A cysteine in a loop, flanked by a valine and a leucine, marks this site on a RING-type domain-containing protein from Dreissena polymorpha. The binder was a nanobody, numbered here sequentially along its chain rather than by an antibody scheme.

Target sequence: MEKKTHLLDILDANAPQQTIEDIMRENEEMKQRLMCTVCLDKFRCIVFLPCRHLLACEQCGLPVNTCMRCNTMVKEHMKVIRAVSN

Starting nanobody: QVQLQESGGGLVQAGGSLRLSCAASGSFSEILNMGWYRQAPGKQRELVAHSAGGGGTRYADSVKGRFTISRDNAKNTVYLQMNSLKPEDTAVYYCNAKVLSRGGRVEEYWGQGTQVTVSS

Folding the sequences together gives this model.
């Protein structure tokens, strides 16, 4: 008599399709929030200081001298690297 | 101040082709992104394609493989080659640009729009 429960069997048999689709949609929405607001092509990696907004990739962000969100003058550009966890 | 001038719209039969052009003029340091959006009657404006200054391109799924965006940076002009046109492509097509002003501000501009009508 087999008593092992395989994780894939549980996910295939009991996981609602709507829950899987919800997880995929939430992941795509999170990725969109990470994209450069200017080119919509590369990830954000430039923090404008002193306002601390993260809005643009390196190529779009380095030449910016006024934050496009708050209109604060940019005194410094800080490049950040995001680690992908989870 | 920046102005965007579209051209190339019109009436075409299904399966046909059109080429849209959009030229940017005015005072700016750099064009950061140029592209095309469209709006059909009763629908929200949607992205069709854009070309980033770094060379990346993005297409709506509904046009991928049929439409091609390109740029002539010397003329500050973006083109949209539209092949295998379908009645569902009927819309007003708007040029969009995000530019870097000479003072280091990102500014967004829209064209007046050009009608594309695809008949059956």
């Amino acid at each position: 008599m087999e008593k092992k429960t395989h994780l894939l069997d549980i996910l295939d048999a009991n996981a609602p399709q709507q829950t899987i689709e919800d997880i995929m949609r939430e992941n795509e929405e999170m990725k969109q929030r990470l994209m450069c607001t200017v080119c919509l092509d590369k990830f954000r990696c430039i923090v404008f200081l002193p306002c601390r907004h993260l809005l643009a990739c390196e190529q779009c962000g380095l030449p910016v001298n006024t934050c496009m969100r708050c209109n604060t003058m940019v005194k410094e550009h800080m490049k950040v690297i995001r680690a992908v966890s989870n | 101040q920046v102005q965007l001038q579209e051209s190339g719209g019109g009436l075409v039969q299904a399966g046909g082709s059109l080429r849209l052009s959009c030229a940017a003029s005015g005072s700016f340091s750099e064009i950061l992104n140029m592209g095309w959006y469209r709006q059909a009657p009763g629908k929200q404006r949607e992205l069709v394609a854009h070309s980033a200054g770094g060379g990346g391109t993005r297409y709506a799924d509904s046009v991928k493989g049929r439409f091609t965006i390109s740029r002539d940076n010397a003329k500050n002009t973006v083109y949209l080659q539209m092949n295998s046109l379908k009645p569902e492509d009927t819309a007003v097509y708007y040029c969009n640009a995000k530019v870097l002003s000479r003072g280091g501000r990102v500014e967004e501009y829209w064209g007046q729009g050009t009608q594309v009508t695809v008949s059956s």

All structures and binding outcomes below were computed, and none was measured.

At the start, the binder's CDR1 lay against target Val38 and Cys39, CDR2 against Cys39 and Leu40, and CDR3 against Thr37, Val38 and the loop from Pro63 to Asn71. Each design was compared with the baseline, the best design up to that point.

The first design put arginine in place of binder Leu32, serine in place of Gly54 and lysine in place of Arg58. The leucine had packed against target Val38, while the other two only grazed Gln59 and Leu40, respectively. Predicted affinity increased, and this became the baseline. Arg32 kept Val38, reached Cys60 and hydrogen-bonded to Gln59. Ser54 hydrogen-bonded to Asp41, and Lys58 formed a salt bridge with Glu28. These polar pairings probably outweighed the loss of binder Asn33's bond to the Val38 backbone and Leu100's contact with Val64, though no single edit can be credited.

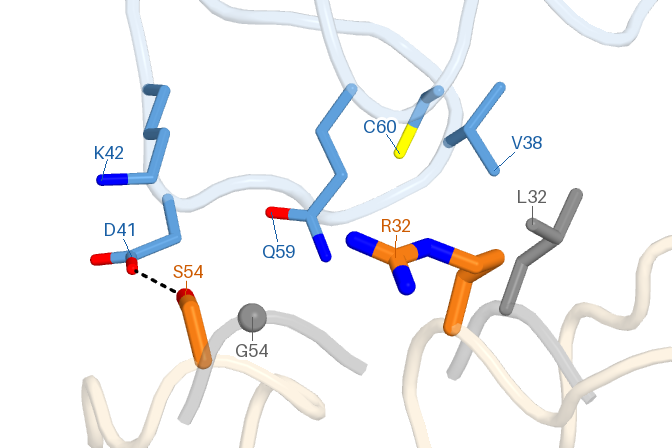
Arginine in place of Leu32 and serine in place of Gly54 near Val38, Asp41 and Gln59, with old side chains gray, new ones orange and target residues blue. Dashes in these pictures mark polar contacts in a single prediction; the text counts only contacts that most of the models share.

Next came aspartate in place of binder Gly56, which had brushed target Asp41. Computed binding went down sharply. Asp56 formed a salt bridge with Lys42 but also pressed against the like-charged Asp41, and the bridge from binder Lys58 to Glu28 disappeared. Charge repulsion was a likely cause.

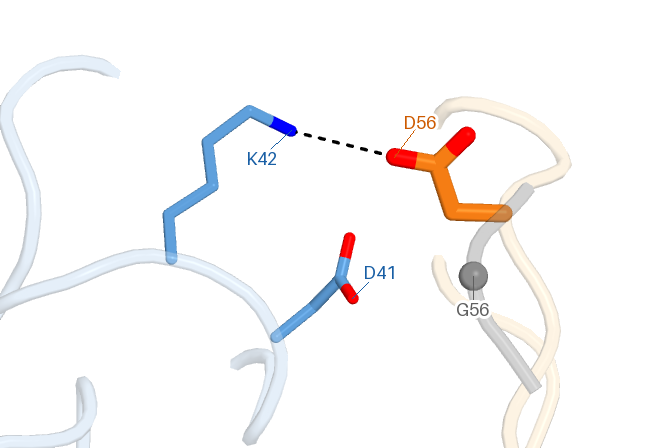
Aspartate in place of Gly56, beside target Asp41 and Lys42.

The third design combined aspartate in place of binder Gly56, beside target Asp41, with arginine in place of Asn33 and glutamine in place of Gly103. Asn33 had packed on Cys39 and hydrogen-bonded to its backbone, and Gly103 had made a backbone bond to Asn65. The design ranked far lower. Both bonds vanished, Arg33 lay on Leu40 instead, and Asp56 again met Asp41. The aspartate alone could have explained the drop.

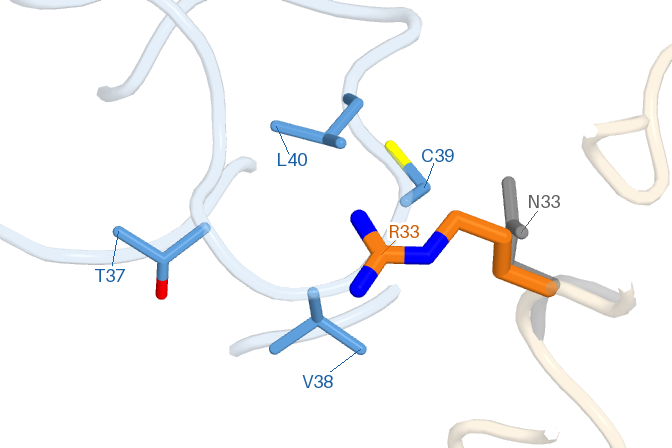
Arginine in place of Asn33, near target Cys39 and Leu40.

The fourth design had leucine in place of binder Arg32, methionine in place of His50 and asparagine in place of Lys98. Arg32 had spanned target Val38, Gln59 and Cys60, His50 had rested on Leu40, and Lys98 had packed on Val38 while bonding to the Thr37 backbone. The predicted loss was large. No reliable pose emerged, perhaps because all three CDRs were disturbed together.

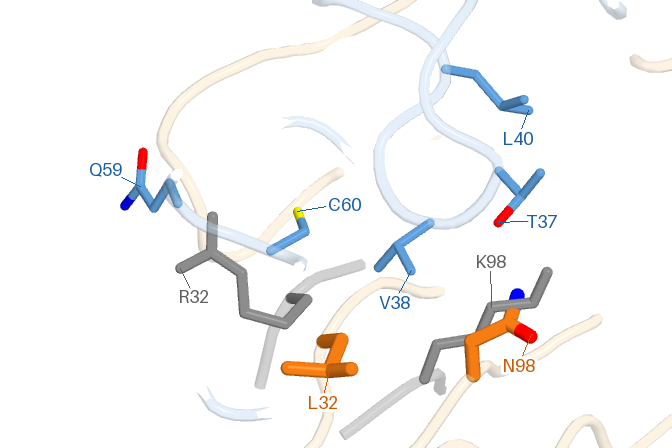
Leucine in place of Arg32 and asparagine in place of Lys98, near target Thr37, Val38 and Gln59.

The fifth design tried serine in place of binder Gly53, a CDR2 residue with no lasting target contact. Predicted affinity was higher, and the edit joined the baseline. Ser53 made no steady contact either, so contacts did not explain the result. It may have restrained a glycine-rich loop.

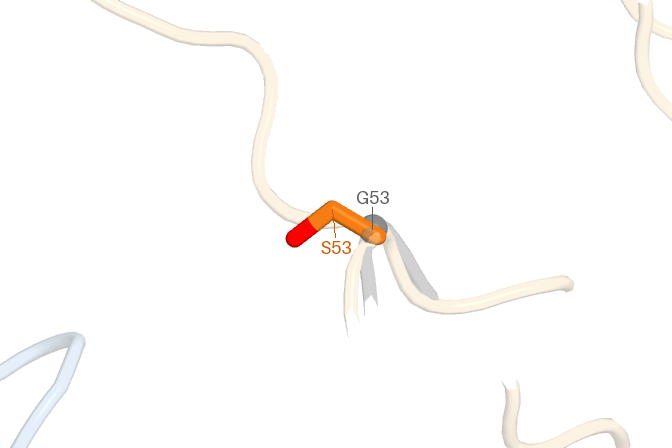
Serine in place of Gly53, with no target residue close enough to draw.

Valine in place of binder Asn33 then altered the residue that packed on target Cys39 and bonded to its backbone. Predicted affinity decreased steeply. Valine still touched Cys39, but its hydrocarbon side chain could not supply the hydrogen bond, and binder Ala52 lost its own contact with Cys39. Packing alone was apparently insufficient here.

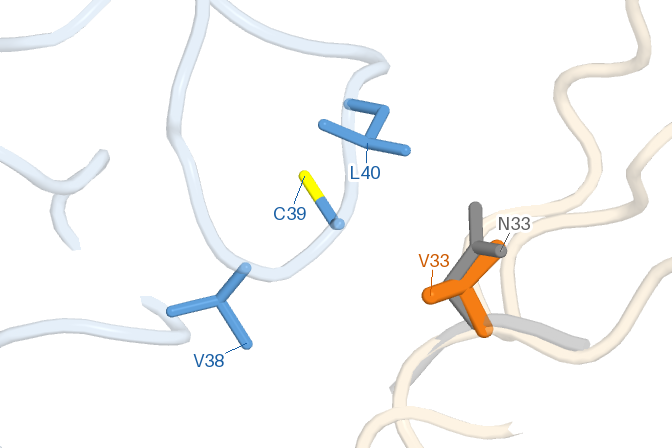
Valine in place of Asn33, near target Val38, Cys39 and Leu40.

The seventh design placed alanine in place of binder Gly104, whose backbone hydrogen-bonded to that of target Asn65. Computed binding was essentially unchanged, and the baseline kept glycine. Alanine preserved the bond and added packing on Asn65, suggesting room for a small side chain but little reward for a methyl group.

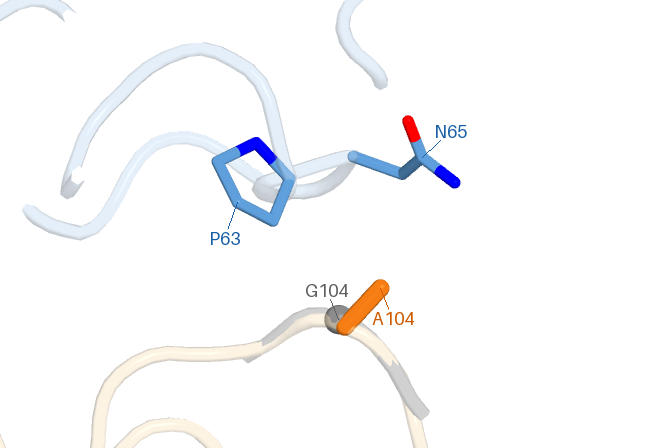
Alanine in place of Gly104, near target Pro63 and Asn65.

The eighth design had lysine in place of binder Arg32, glutamine in place of Asn33 and isoleucine in place of Gly104. The old residues had engaged target Val38, Gln59 and Cys60, the Cys39 backbone, and the Asn65 backbone, respectively. It ranked much lower, and its pose was uncertain. Even chemically similar replacements change a side chain's reach, although the bulky isoleucine could equally have been responsible.

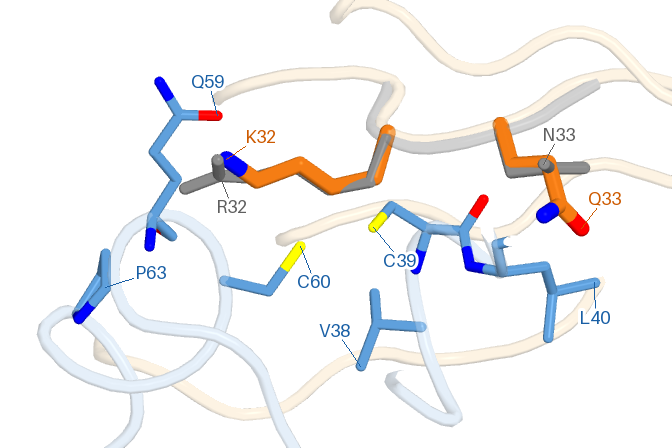
Lysine in place of Arg32 and glutamine in place of Asn33, overlaid on the earlier pose near target Val38, Cys39 and Gln59.

The ninth design used serine in place of binder Arg32, tyrosine in place of Ser54 and glutamate in place of Gly56. Arg32 had covered target Val38, Gln59 and Cys60, while Ser54 and the Gly56 backbone both bonded to Asp41. Predicted affinity was far lower. The binder could not be placed with confidence, but an acid near Asp41 may again have contributed.

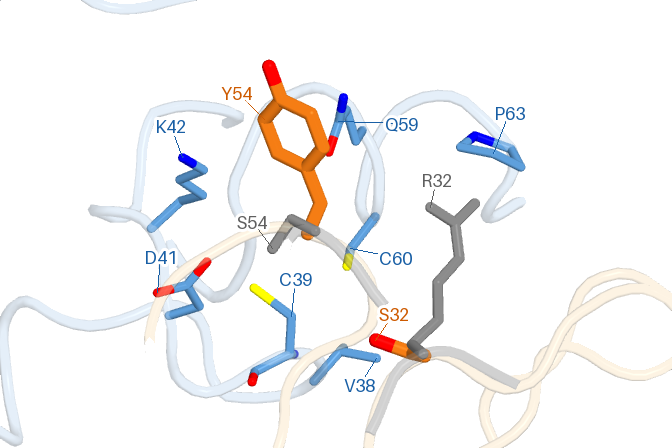
Serine in place of Arg32 and tyrosine in place of Ser54, overlaid on the earlier pose near target Val38, Asp41 and Gln59.

In the tenth design, arginine stood in place of binder Lys58, methionine in place of Leu100 and valine in place of Gly104. Their former target partners were Glu28, Pro63 and the Asn65 backbone, in that order. A large predicted loss followed, with no dependable pose. Branched valine might have strained the backbone at 104, but that edit was not isolated.

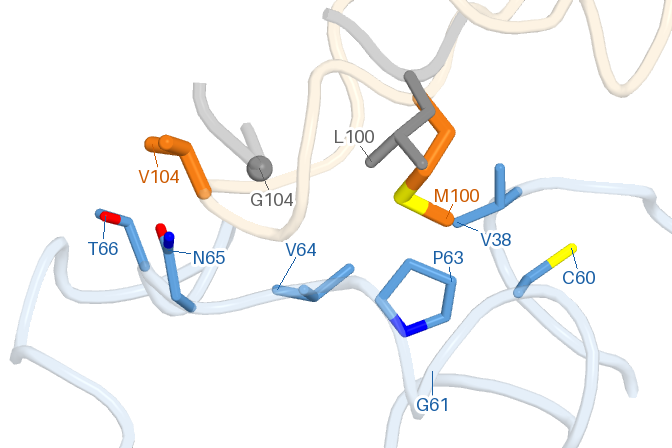
Valine in place of Gly104 and methionine in place of Leu100, overlaid on the earlier pose near target Pro63 and Asn65.

The eleventh design carried asparagine in place of binder Gly55, valine in place of Lys98 and proline in place of Gly104. Gly55 had skimmed target Asp41, Lys98 had held Thr37 and Val38, and Gly104 had paired with Asn65. Computed binding went far down, and the pose was unresolved. Valine lacks lysine's amine and proline lacks a backbone NH, so hydrogen bonds may have been forfeited.

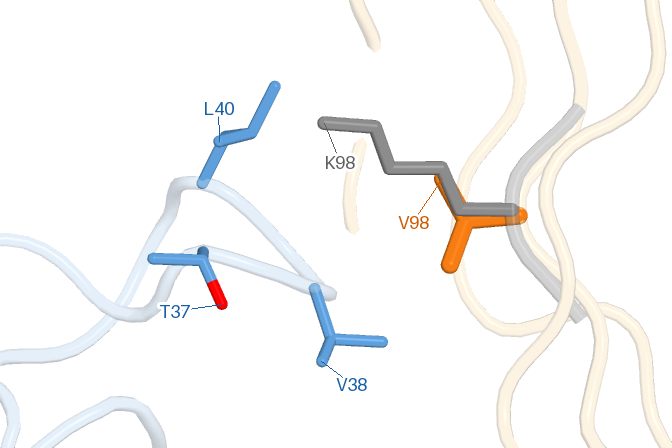
Valine in place of Lys98, overlaid on the earlier pose near target Thr37, Val38 and Leu40.

The twelfth design had isoleucine in place of binder Leu100, leucine in place of Arg102 and serine in place of Gly104. Leu100 had packed on target Pro63, Arg102 had no regular partner, and Gly104 had paired with Asn65. The result was a predicted gain, and all three edits entered the baseline. Ile100 touched Cys60 as well as Pro63, while Leu102 made no steady contact. Ser104 kept the Asn65 bond, packed on that residue and added a hydrogen bond to the Pro63 backbone. A closer fit to this loop was the likely reason.

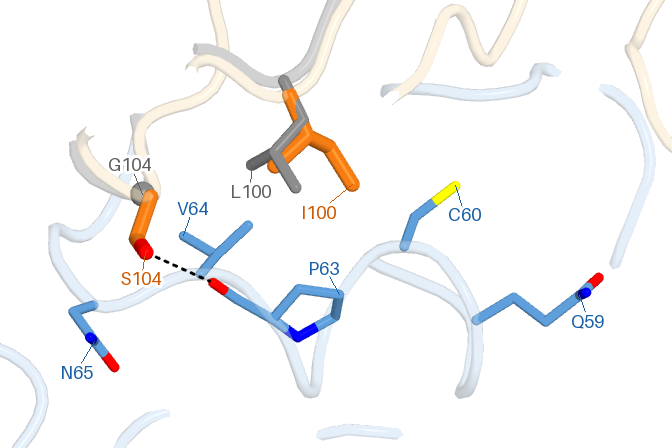
Serine in place of Gly104 and isoleucine in place of Leu100, near target Cys60, Pro63 and Asn65.

The thirteenth design put valine in place of binder Asn33, leucine in place of Ile100 and glycine in place of Ser104. The old residues had bonded to target Cys39, packed on Cys60 and Pro63, and bonded to Pro63 and Asn65, respectively. Predicted affinity decreased greatly. The bonds to Cys39 and Pro63 went, as did position 100's contact with Cys60 and binder Arg32's bond to Gln59. Valine at 33 had already been costly alone, so the two reversions could not be judged separately.

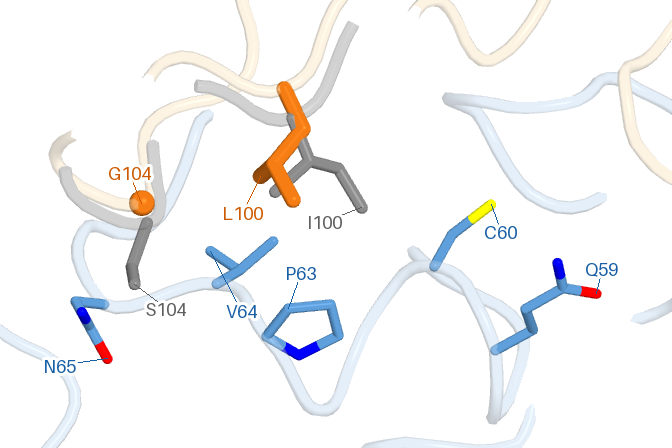
Glycine in place of Ser104 and leucine in place of Ile100, near target Cys60, Pro63 and Asn65.

The fourteenth design introduced tyrosine in place of both binder Asn33 and Ser54, with glycine in place of Ser104. These side chains had hydrogen-bonded to target Cys39, Asp41 and Pro63, respectively. It ranked far lower. Tyr33 packed on Cys39 and Leu40, and Tyr54 on Gln59, but all three bonds were lost, along with binder Arg32's bond to Gln59. Aromatic bulk seemed a poor substitute for short polar contacts.

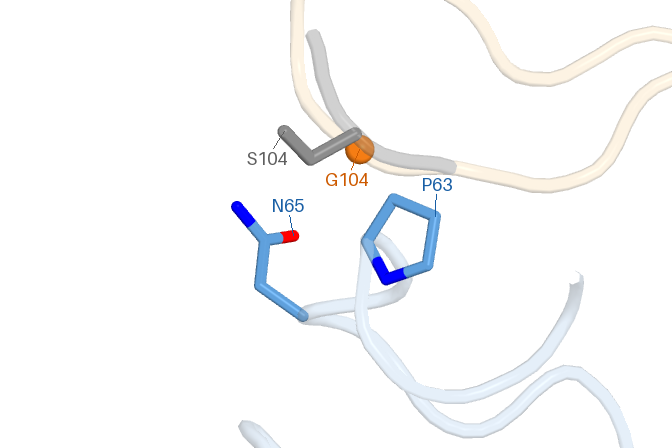
Glycine in place of Ser104, near target Pro63 and Asn65.

The fifteenth design had lysine in place of binder Arg32, serine in place of Asn33 and arginine in place of Lys98. Arg32 had touched target Val38, Cys39, Gln59 and Cys60, Asn33 had bonded to Cys39, and Lys98 had held Thr37 and Val38. Predicted affinity was lower. Lys32 retained only Val38 and Cys60, Ser33 bonded to the Val38 backbone, and Arg98 added Leu40. Binder His50 picked up a bond to Cys39, but Ile100 lost Cys60 and Ser104 lost Pro63. The substitute bonds may have limited the damage.

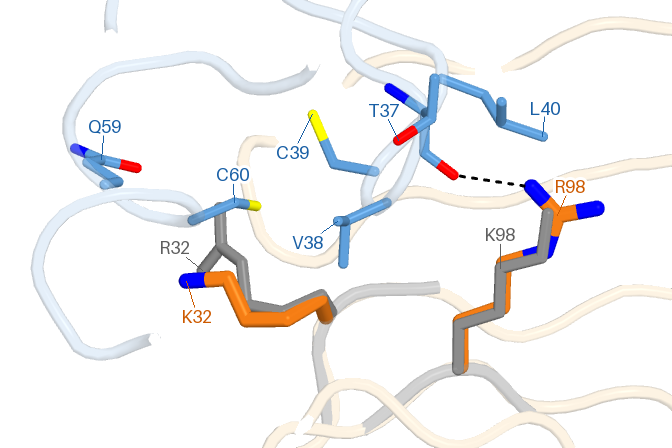
Lysine in place of Arg32 and arginine in place of Lys98, near target Thr37, Val38 and Gln59.

The sixteenth design tested glutamate in place of binder Arg32, valine in place of Ile100 and isoleucine in place of Val106. Arg32 had spanned target Val38, Cys39, Gln59 and Cys60, Ile100 had covered Cys60 and Pro63, and Val106 had nestled against Val38, Val64 and Met68. Computed binding went down heavily. With no trustworthy pose, the charge reversal could not be separated from altered hydrophobic fit.

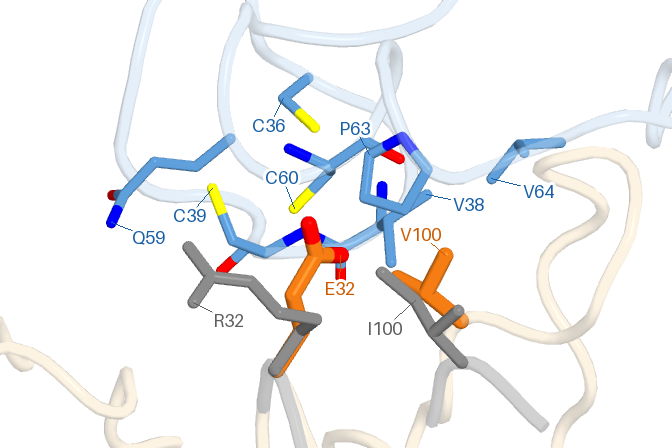
Glutamate in place of Arg32 and valine in place of Ile100, overlaid on the earlier pose near target Val38, Cys60 and Pro63.

The twelfth design was the best overall, ranking far higher than the start with a confidently predicted interface. It carried the binder edits Arg32, Ser53, Ser54, Lys58, Ile100, Leu102 and Ser104.

Final nanobody: QVQLQESGGGLVQAGGSLRLSCAASGSFSEIRNMGWYRQAPGKQRELVAHSASSGGTKYADSVKGRFTISRDNAKNTVYLQMNSLKPEDTAVYYCNAKVISLGSRVEEYWGQGTQVTVSS

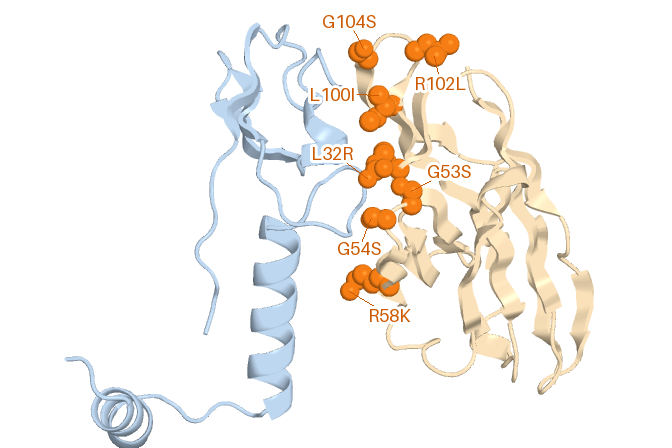
The final complex, with the target pale blue, the binder pale orange and side chains that differ from the start as orange spheres.

For this target, the predictions favored a binder that surrounded Val38 and hydrogen-bonded to nearby backbone. That meant long, basic side chains at binder positions 32 and 98, with arginine reaching Gln59 and lysine reaching Thr37, and a compact hydrophobe at 106. Asparagine at 33 suited the Cys39 backbone, isoleucine at 100 suited Cys60 and Pro63, and a small hydroxyl at 104 suited the Pro63 backbone. In CDR2, they favored serine at 53, serine at 54 and glycine at 56 beside target Asp41, and lysine at 58 opposite Glu28. Many of these preferences came from combined edits. The clearest things to avoid were an acid at 56 and loss of the hydrogen bond at 33, with weaker evidence against replacing Arg32 or putting a branched residue or proline at 104.